Side-chain swaps in a minibinder for a MarR family regulator

The target is a MarR family transcriptional regulator from Halobacteria.

Target sequence: MCRERNREPAWVAAVRLALLRGRVDVESVLAEANLGADHERTVEDVLRAMADRDLLERADGSDRYHPGPVLLESAPEPAARLNVSDGGVHRWGSHS

Starting binder sequence: MSKEEELELLKRLIEEYAEMVMGFVFKDPEEGREAKELVEAHKRIFLRMMEILEEKGEEAKEEDIDIVIDFGRAALSFIREAIRIWYAQQ

Predicted structure:
Amino acid sequence: MCRERNREPAWVAAVRLALLRGRVDVESVLAEANLGADHERTVEDVLRAMADRDLLERADGSDRYHPGPVLLESAPEPAARLNVSDGGVHRWGSHS
Amino acid sequence: MSKEEELELLKRLIEEYAEMVMGFVFKDPEEGREAKELVEAHKRIFLRMMEILEEKGEEAKEEDIDIVIDFGRAALSFIREAIRIWYAQQ
Repeated sequence: MCRERNREPAWVAAVRLALLRGRVDVESVLAEANLGADHERTVEDVLRAMADRDLLERADGSDRYHPGPVLLESAPEPAARLNVSDGGVHRWGSHS
Repeated sequence: MSKEEELELLKRLIEEYAEMVMGFVFKDPEEGREAKELVEAHKRIFLRMMEILEEKGEEAKEEDIDIVIDFGRAALSFIREAIRIWYAQQ
């Protein structure tokens, strides 16, 4: 119940980070979603669920994720270009 | 509302709102292109997750359905925000 209330911001942030930055971790999702540290478990659950469904791929021996095959086959080509760590300009959902 | 009814509603709304965004003309063309690409990506990801869920059929677990609903709600929220931003620029 409590997890469901805060899952939407975590999902939105995780997808945006994967598509625009090519890297996702719990800390970056919390920051991007403007969530406090008390949501860490919710974010972990979301990222794990995404990885279980090939939306993300977990990097070996780390808490970091990269875009997975399901996300990449679904994303337009500019999103694939944005997987480069310093590749894209992004404005949506940050300060507007 | 049942979970299946919610998924069908999410699909309809995501498709309709994404199409609306595709028809928008943004003041900043670069911002507009990025918004449309992200909206299209969210729609495509949701539809792909729906396809995967449907392929499982009766083997689909409640958790699988719950996760697709979770993403659908998030995708719809993102697309509605893009619409809100566009209206704020008018």

All structures and binding outcomes here are computed, not measured.

1. Does proline in place of the binder's Leu38, with tryptophan in place of Ile52, compromise binding? Result: Yes, predicted binding is badly compromised, and the starting design remains the incumbent, the best so far. From the binder's second helix, Leu38 rests on target Leu20 and Ile52 on target Val70. After the swaps, the binder cannot be placed reliably. Proline may disrupt the helix and tryptophan may be too bulky, but their effects cannot be separated.

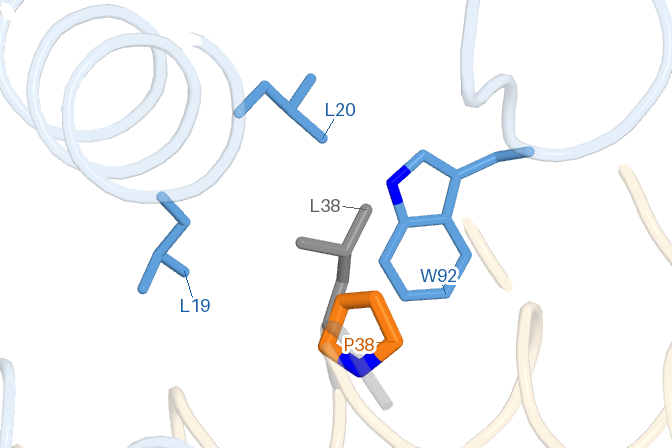
Proline in place of Leu38 near target Leu19, Leu20 and Trp92, with the old side chain gray, the new one orange and target residues blue. Here and below, any dashes link polar atoms that lie close in one sampled model; only those that persist from model to model count as bonds in the text.

2. Do isoleucine in place of Ala35 and leucine in place of Ile67 reduce binding? Result: Yes, they reduce predicted binding, and neither is kept. Ala35 touches target Trp92, whereas Ile35 finds no lasting partner. On the third helix, Leu67 meets target Trp11 and Arg53 just as Ile67 does. The cost could lie in the lost contact or in leucine's different shape.

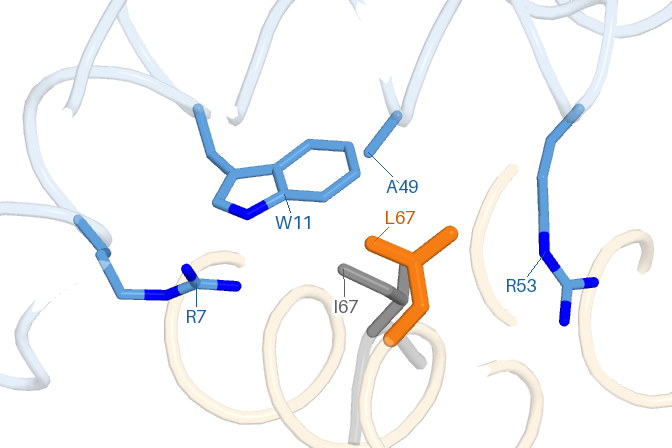
Leucine in place of Ile67, beside target Trp11 and Arg53.

3. With aspartate in place of Glu30 and glutamine in place of Met49, is the design a weaker or stronger partner? Result: Much weaker, the prediction suggests, so the incumbent stays. Position 30 loses only a glancing contact with target Val89. Met49 sits against target Leu55, while Gln49 merely brushes it and target Arg53 and Val70. A polar amide probably suits this greasy patch poorly, and new contacts from binder Ile45 to target Val15, Leu55 and Leu71 do not compensate.

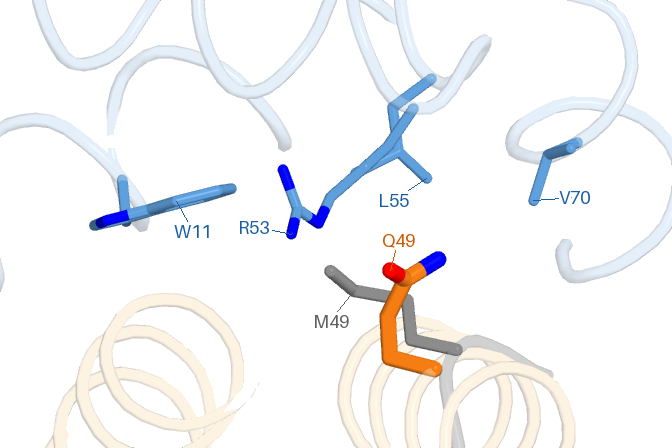
Glutamine in place of Met49, among target Trp11, Arg53, Leu55 and Val70.

4. Is a design with serine in place of Arg73 and glutamate in place of Ile85 worth pursuing? Result: Yes, it is predicted to bind better and becomes the incumbent. On the third helix, Arg73 lies against target Glu8 and Ile85 against target Trp92. Both replacements only graze those partners, so the contacts do not explain the gain.

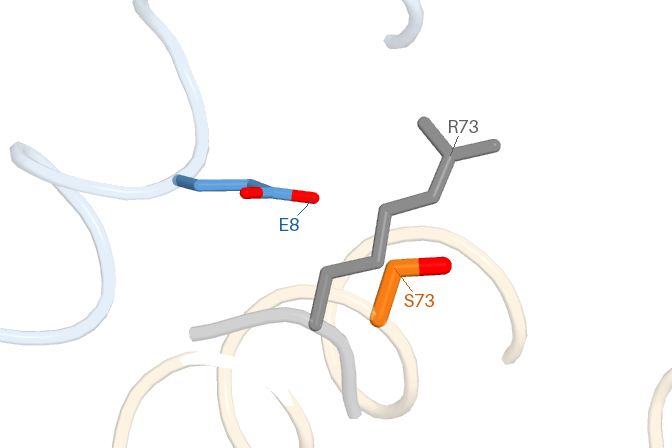
Serine in place of Arg73, beside target Glu8.

5. Would proline in place of Asp28 and tyrosine in place of Asp64 make the binder better? Result: Probably not; modelled binding is far worse, and both are dropped. Asp28, in a loop, forms a salt bridge with target Arg91, and Asp64, on the third helix, forms one with target Arg53. Pro28 has no stable contact, and Tyr64 leans on Arg53 without pairing its charge. Binder Asp70 also loses its hydrogen bond to target Trp11, though Ile45 gains target Leu71. The lost charge pairs are a plausible cause.

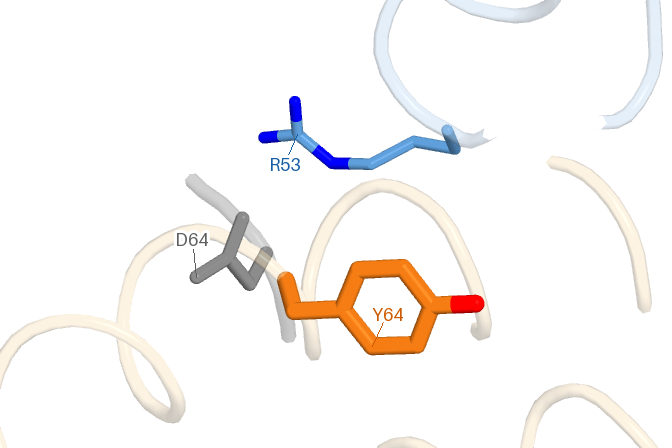
Tyrosine in place of Asp64, beside target Arg53.

6. Claim: with lysine in place of Tyr17 and leucine in place of Ala35, the design binds about as well as the incumbent. True or false? Result: False; it is predicted to bind better, and both swaps carry forward. Position 17, on the first helix, has no regular target contact before or after. Leu35 gives up alanine's faint touch on target Trp92, and binder Phe71 loses target Val15. These contacts leave the improvement unexplained.

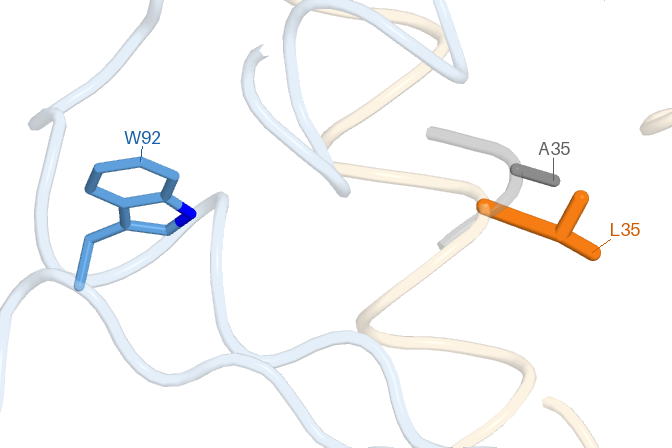
Leucine in place of Ala35, shown with target Trp92.

7. Is binding compromised by serine in place of Ile45 and glycine in place of Asp70? Result: Yes, severely in the prediction, and the incumbent stands. Ile45 covers target Val15, and Asp70 hydrogen-bonds to target Trp11; the new design has no dependable bound position. Serine offers little nonpolar surface, and glycine has no side chain and tends to loosen helices, so either could be responsible.

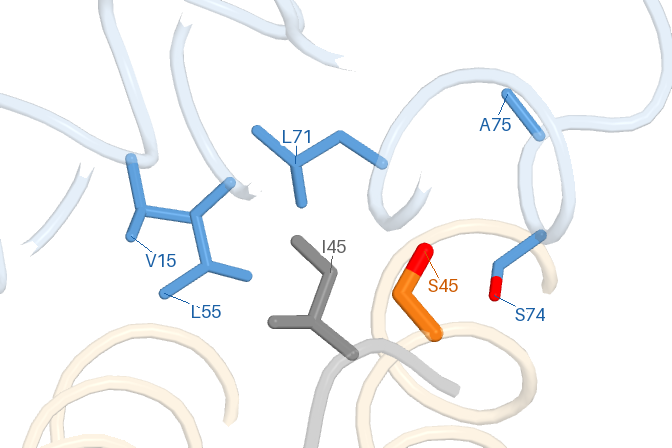
Serine in place of Ile45, near target Val15, Leu55 and Leu71.

8. Do asparagine in place of Arg44 and tryptophan in place of Met49 reduce binding? Result: No, predicted binding holds, though the incumbent is retained. Asn44 keeps arginine's contact with target Ser74 and adds a hydrogen bond to its backbone. Trp49 keeps target Leu55, reaches Trp11 and Arg53, and hydrogen-bonds to the Arg53 backbone. Binder Glu37 and Ile45 also gain target Pro76 and Leu71, respectively. Position 49 seems to have room for a large ring, but added contacts need not bring a gain.

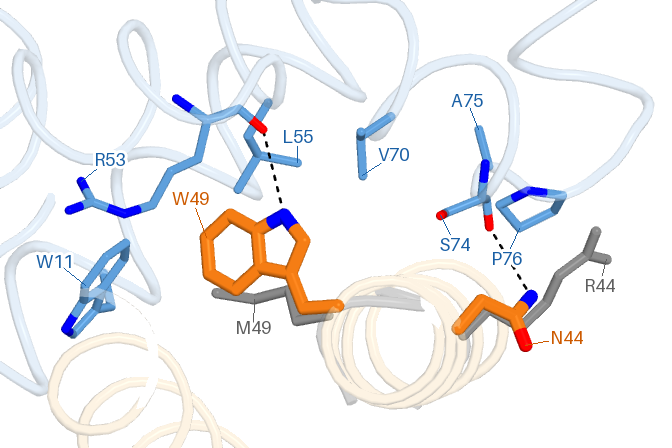
Tryptophan in place of Met49 and asparagine in place of Arg44, with target Trp11, Arg53, Leu55 and Ser74.

9. Do lysine in place of Glu34 and leucine in place of Phe71 make a weaker or stronger partner? Result: Weaker, as modelled, so neither is kept. Glu34 forms a salt bridge with target Arg16, whereas the positive Lys34 only skims target Leu82. Leu71 still meets target Trp11, but the binder shifts. Its second helix gains contacts with target Leu19 and Leu20, while its Ala74 and Phe78 leave target Glu8 and Val12. Either the reversed charge or the missing ring could drive this.

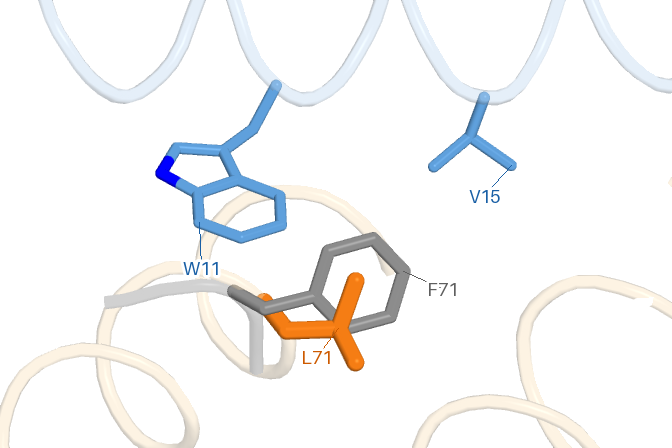
Leucine in place of Phe71, beside target Trp11 and Val15.

10. Is valine in place of Arg44, with leucine in place of Ile67, worth pursuing? Result: No, computed binding is far worse, and the incumbent stays. Position 44 still touches target Ser74, and position 67 target Trp11 and Arg53, yet the binder sits differently. Leu67 also appears in design 2, which casts suspicion on its shape, although valine's low preference for helices may contribute.

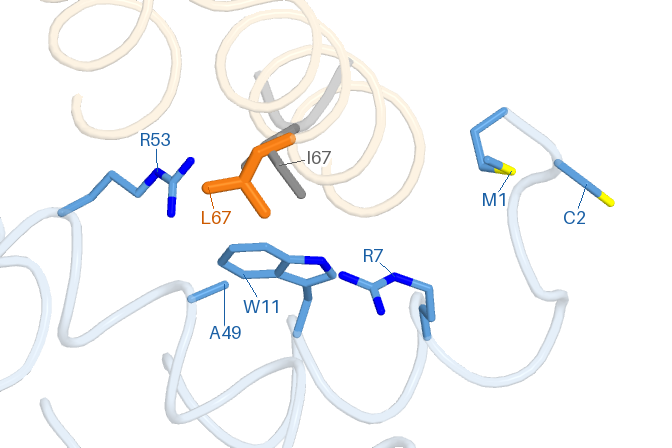
Leucine in place of Ile67, among target Arg7, Trp11, Ala49 and Arg53.

11. Would tryptophan in place of His42 and leucine in place of Ile45 improve the binder? Result: Probably not; predicted binding is worse, and both are set aside. The original residues both rest on target Val15. Trp42 keeps it and adds target Val12, while Leu45 moves to target Leu71 and Ser74. The binder shifts, gaining contacts with target Trp92 but losing the bond from Asp70 to target Trp11 and the contact of Phe78 with target Val12. Extra bulk may be displacing the third helix.

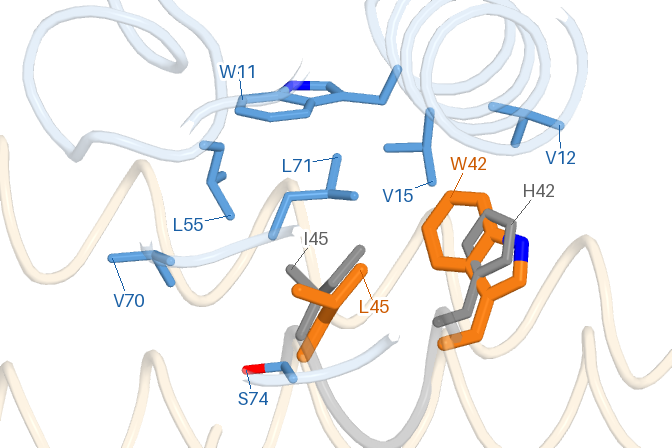
Leucine in place of Ile45 and tryptophan in place of His42, with target Val12, Val15, Leu71 and Ser74.

12. Claim: serine in place of Glu30 and aspartate in place of Glu63 leave binding about equal to the incumbent's. True or false? Result: True, by prediction, and the incumbent is unchanged. Neither residue at position 30 engages the target consistently, and either acid at position 63 just brushes target Arg53. Both positions appear peripheral.

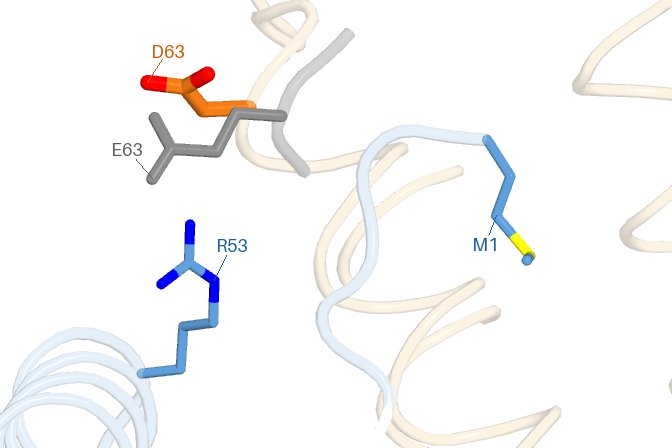
Aspartate in place of Glu63, near target Met1 and Arg53.

13. Do histidine in place of Glu34 and tryptophan in place of Glu63 compromise binding? Result: Yes, predicted binding falls sharply, and neither is kept. His34 trades the salt bridge with target Arg16 for a light touch on target Leu20. Trp63 remains marginal, grazing target Asp52 and Arg53. Added packing of binder Asp70 against target Trp11 and Phe71 against target Val15 is no rescue. As in design 9, losing the acid at position 34 is a likely cost.

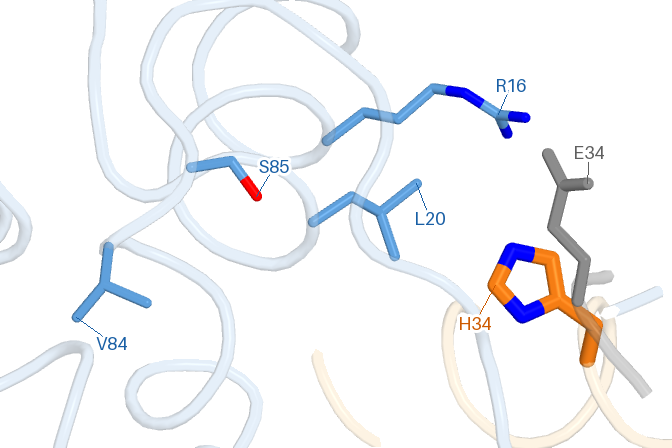
Histidine in place of Glu34, near target Arg16 and Leu20.

14. Do serine in place of Asp70 and leucine in place of Ala74 reduce binding? Result: Yes, the modelled reduction is large, so the incumbent remains. Asp70 hydrogen-bonds to target Trp11, and Ala74 nestles against target Glu8 and Trp11. With both swaps, no convincing complex emerges. Leucine may not fit where alanine's methyl group does, and serine may be too short to preserve the bond.

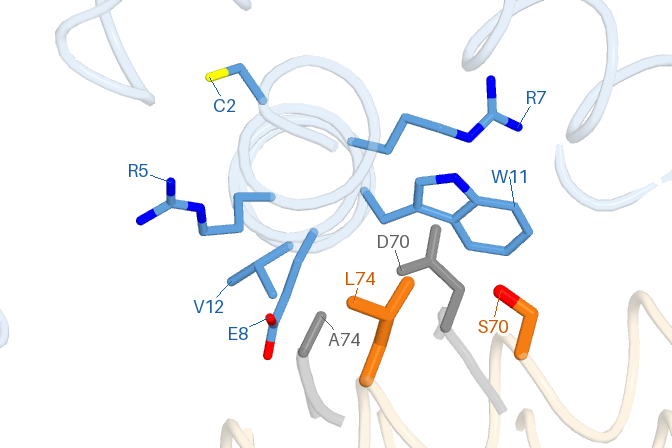
Leucine in place of Ala74 and serine in place of Asp70, with target Arg7, Glu8 and Trp11.

15. With threonine in place of Ile67 and arginine in place of Ser73, is the design a weaker or stronger partner? Result: Apparently neither, in the prediction, and the incumbent stays. Thr67 preserves the contacts with target Trp11 and Arg53 and adds a hydrogen bond to the latter. Arg73, like serine, hardly reaches target Glu8. Threonine and isoleucine both branch next to the backbone, which may be why threonine seems better tolerated than leucine.

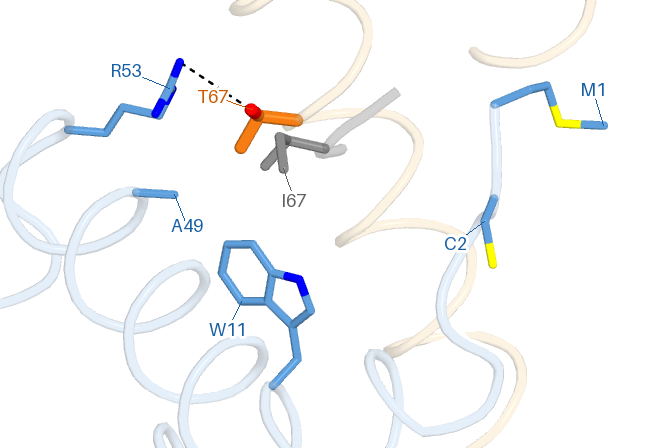
Threonine in place of Ile67, beside target Trp11, Ala49 and Arg53.

16. Is a design with tyrosine in place of Glu34 and leucine in place of Phe71 worth pursuing? Result: No, it is expected to bind worse and is dropped. Tyr34 loses the salt bridge with target Arg16 and scarcely meets target Ser85. Leu71 stays on target Trp11, but the binder moves: Asp70 touches Trp11 without its hydrogen bond, and Ala74 leaves target Glu8, while Leu35 and Met49 gain target Trp92 and Arg53. Replacing Glu34 again accompanies a loss, though Leu71 may share the blame.

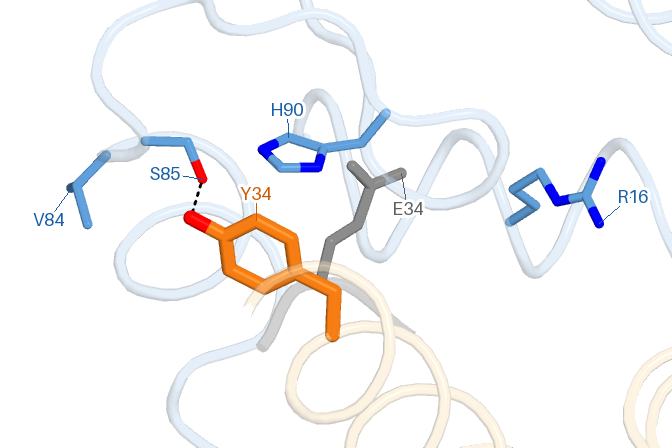
Tyrosine in place of Glu34, near target Arg16 and Ser85.

17. Would aspartate in place of Glu37 and tryptophan in place of Arg44 make the binder better? Result: Probably not; predicted binding looks unchanged, and the incumbent holds. Glu37 lies against target Arg81, while Asp37 forms a salt bridge with it and touches target Pro78 and Leu82. Trp44 keeps the contact with target Ser74. The new charge pair may earn little because water competes for it.

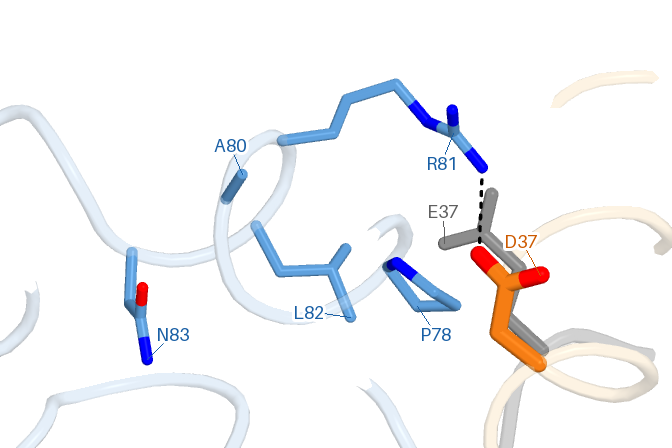
Aspartate in place of Glu37, near target Pro78, Arg81 and Leu82.

18. Claim: a design with proline in place of Arg44 and isoleucine in place of Asp64 binds about as well as the incumbent. True or false? Result: False; it is predicted to bind far worse and is not kept. Arg44 touches target Ser74 and Asp64 pairs with target Arg53, but the altered binder settles into no reliable position. Proline probably distorts the second helix, and isoleucine cannot supply the negative charge that design 5 also lacks.

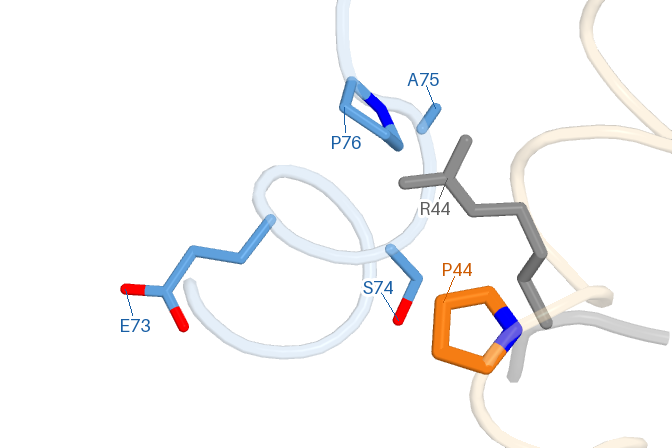
Proline in place of Arg44, near target Glu73, Ser74 and Pro76.

19. Is binding compromised by tyrosine in place of Glu37 and arginine in place of Ser73? Result: It is not; predicted binding strengthens, and this design becomes the incumbent. Where Glu37 touches target Arg81, Tyr37 spreads across target Leu19, Leu20, Pro76 and Pro78, and binder Leu38 regains target Leu20. Arg73 exchanges serine's slight contact with target Glu8 for a spot near the similarly charged target Arg3. The ring's cover of a nonpolar patch is the likelier source of the gain, though it is not tested alone.

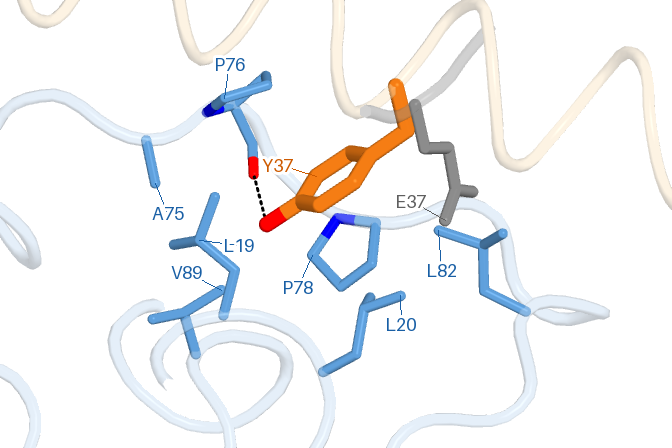
Tyrosine in place of Glu37, among target Leu19, Leu20, Pro76 and Pro78.

Design 19 is the best overall and is predicted to bind far better than the start, with a confidently modelled interface. It differs from the start by Lys17, Leu35, Tyr37 and Glu85, with position 73 back to arginine.

Final binder sequence: MSKEEELELLKRLIEEKAEMVMGFVFKDPEEGRELKYLVEAHKRIFLRMMEILEEKGEEAKEEDIDIVIDFGRAALSFIREAIREWYAQQ

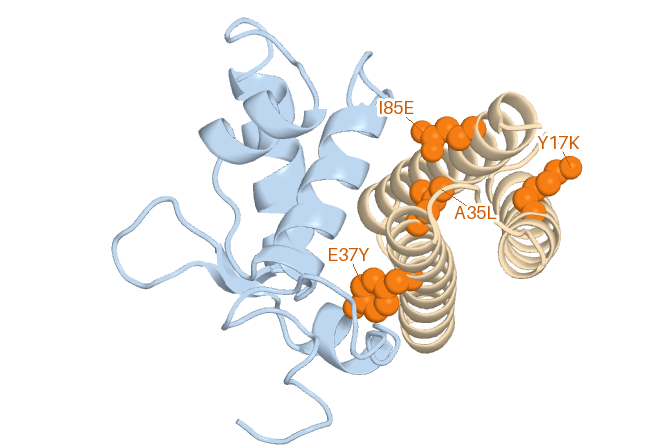
The whole final complex, with the target pale blue, the binder pale orange and side chains that differ from the start as orange spheres.

The predictions favor a binder whose second and third helices cover the target's nonpolar surface, although paired swaps make each position's role an inference. On the second helix, they favor an aromatic ring at 37 over target Leu19, Leu20, Pro76 and Pro78, leucine at 38 against target Leu20, and methionine or tryptophan at 49 against target Leu55, with His42 and Ile45 retained. On the third helix, target Trp11 is best served by isoleucine or threonine at 67, phenylalanine at 71 and a small residue at 74, while binder Phe78 covers target Val12.

Around that core, the predictions favor acids facing the target's arginines: Glu34 for Arg16, Asp64 for Arg53, and Asp70 for Arg7 and for a hydrogen bond to target Trp11. Binder positions 30 and 73 look more forgiving, and 44 accepts asparagine or tryptophan. The predictions argue against removing those acids, putting proline in the second helix, making 45 or 49 polar, using leucine at 67 or 71, and adding bulk at 42 or 74.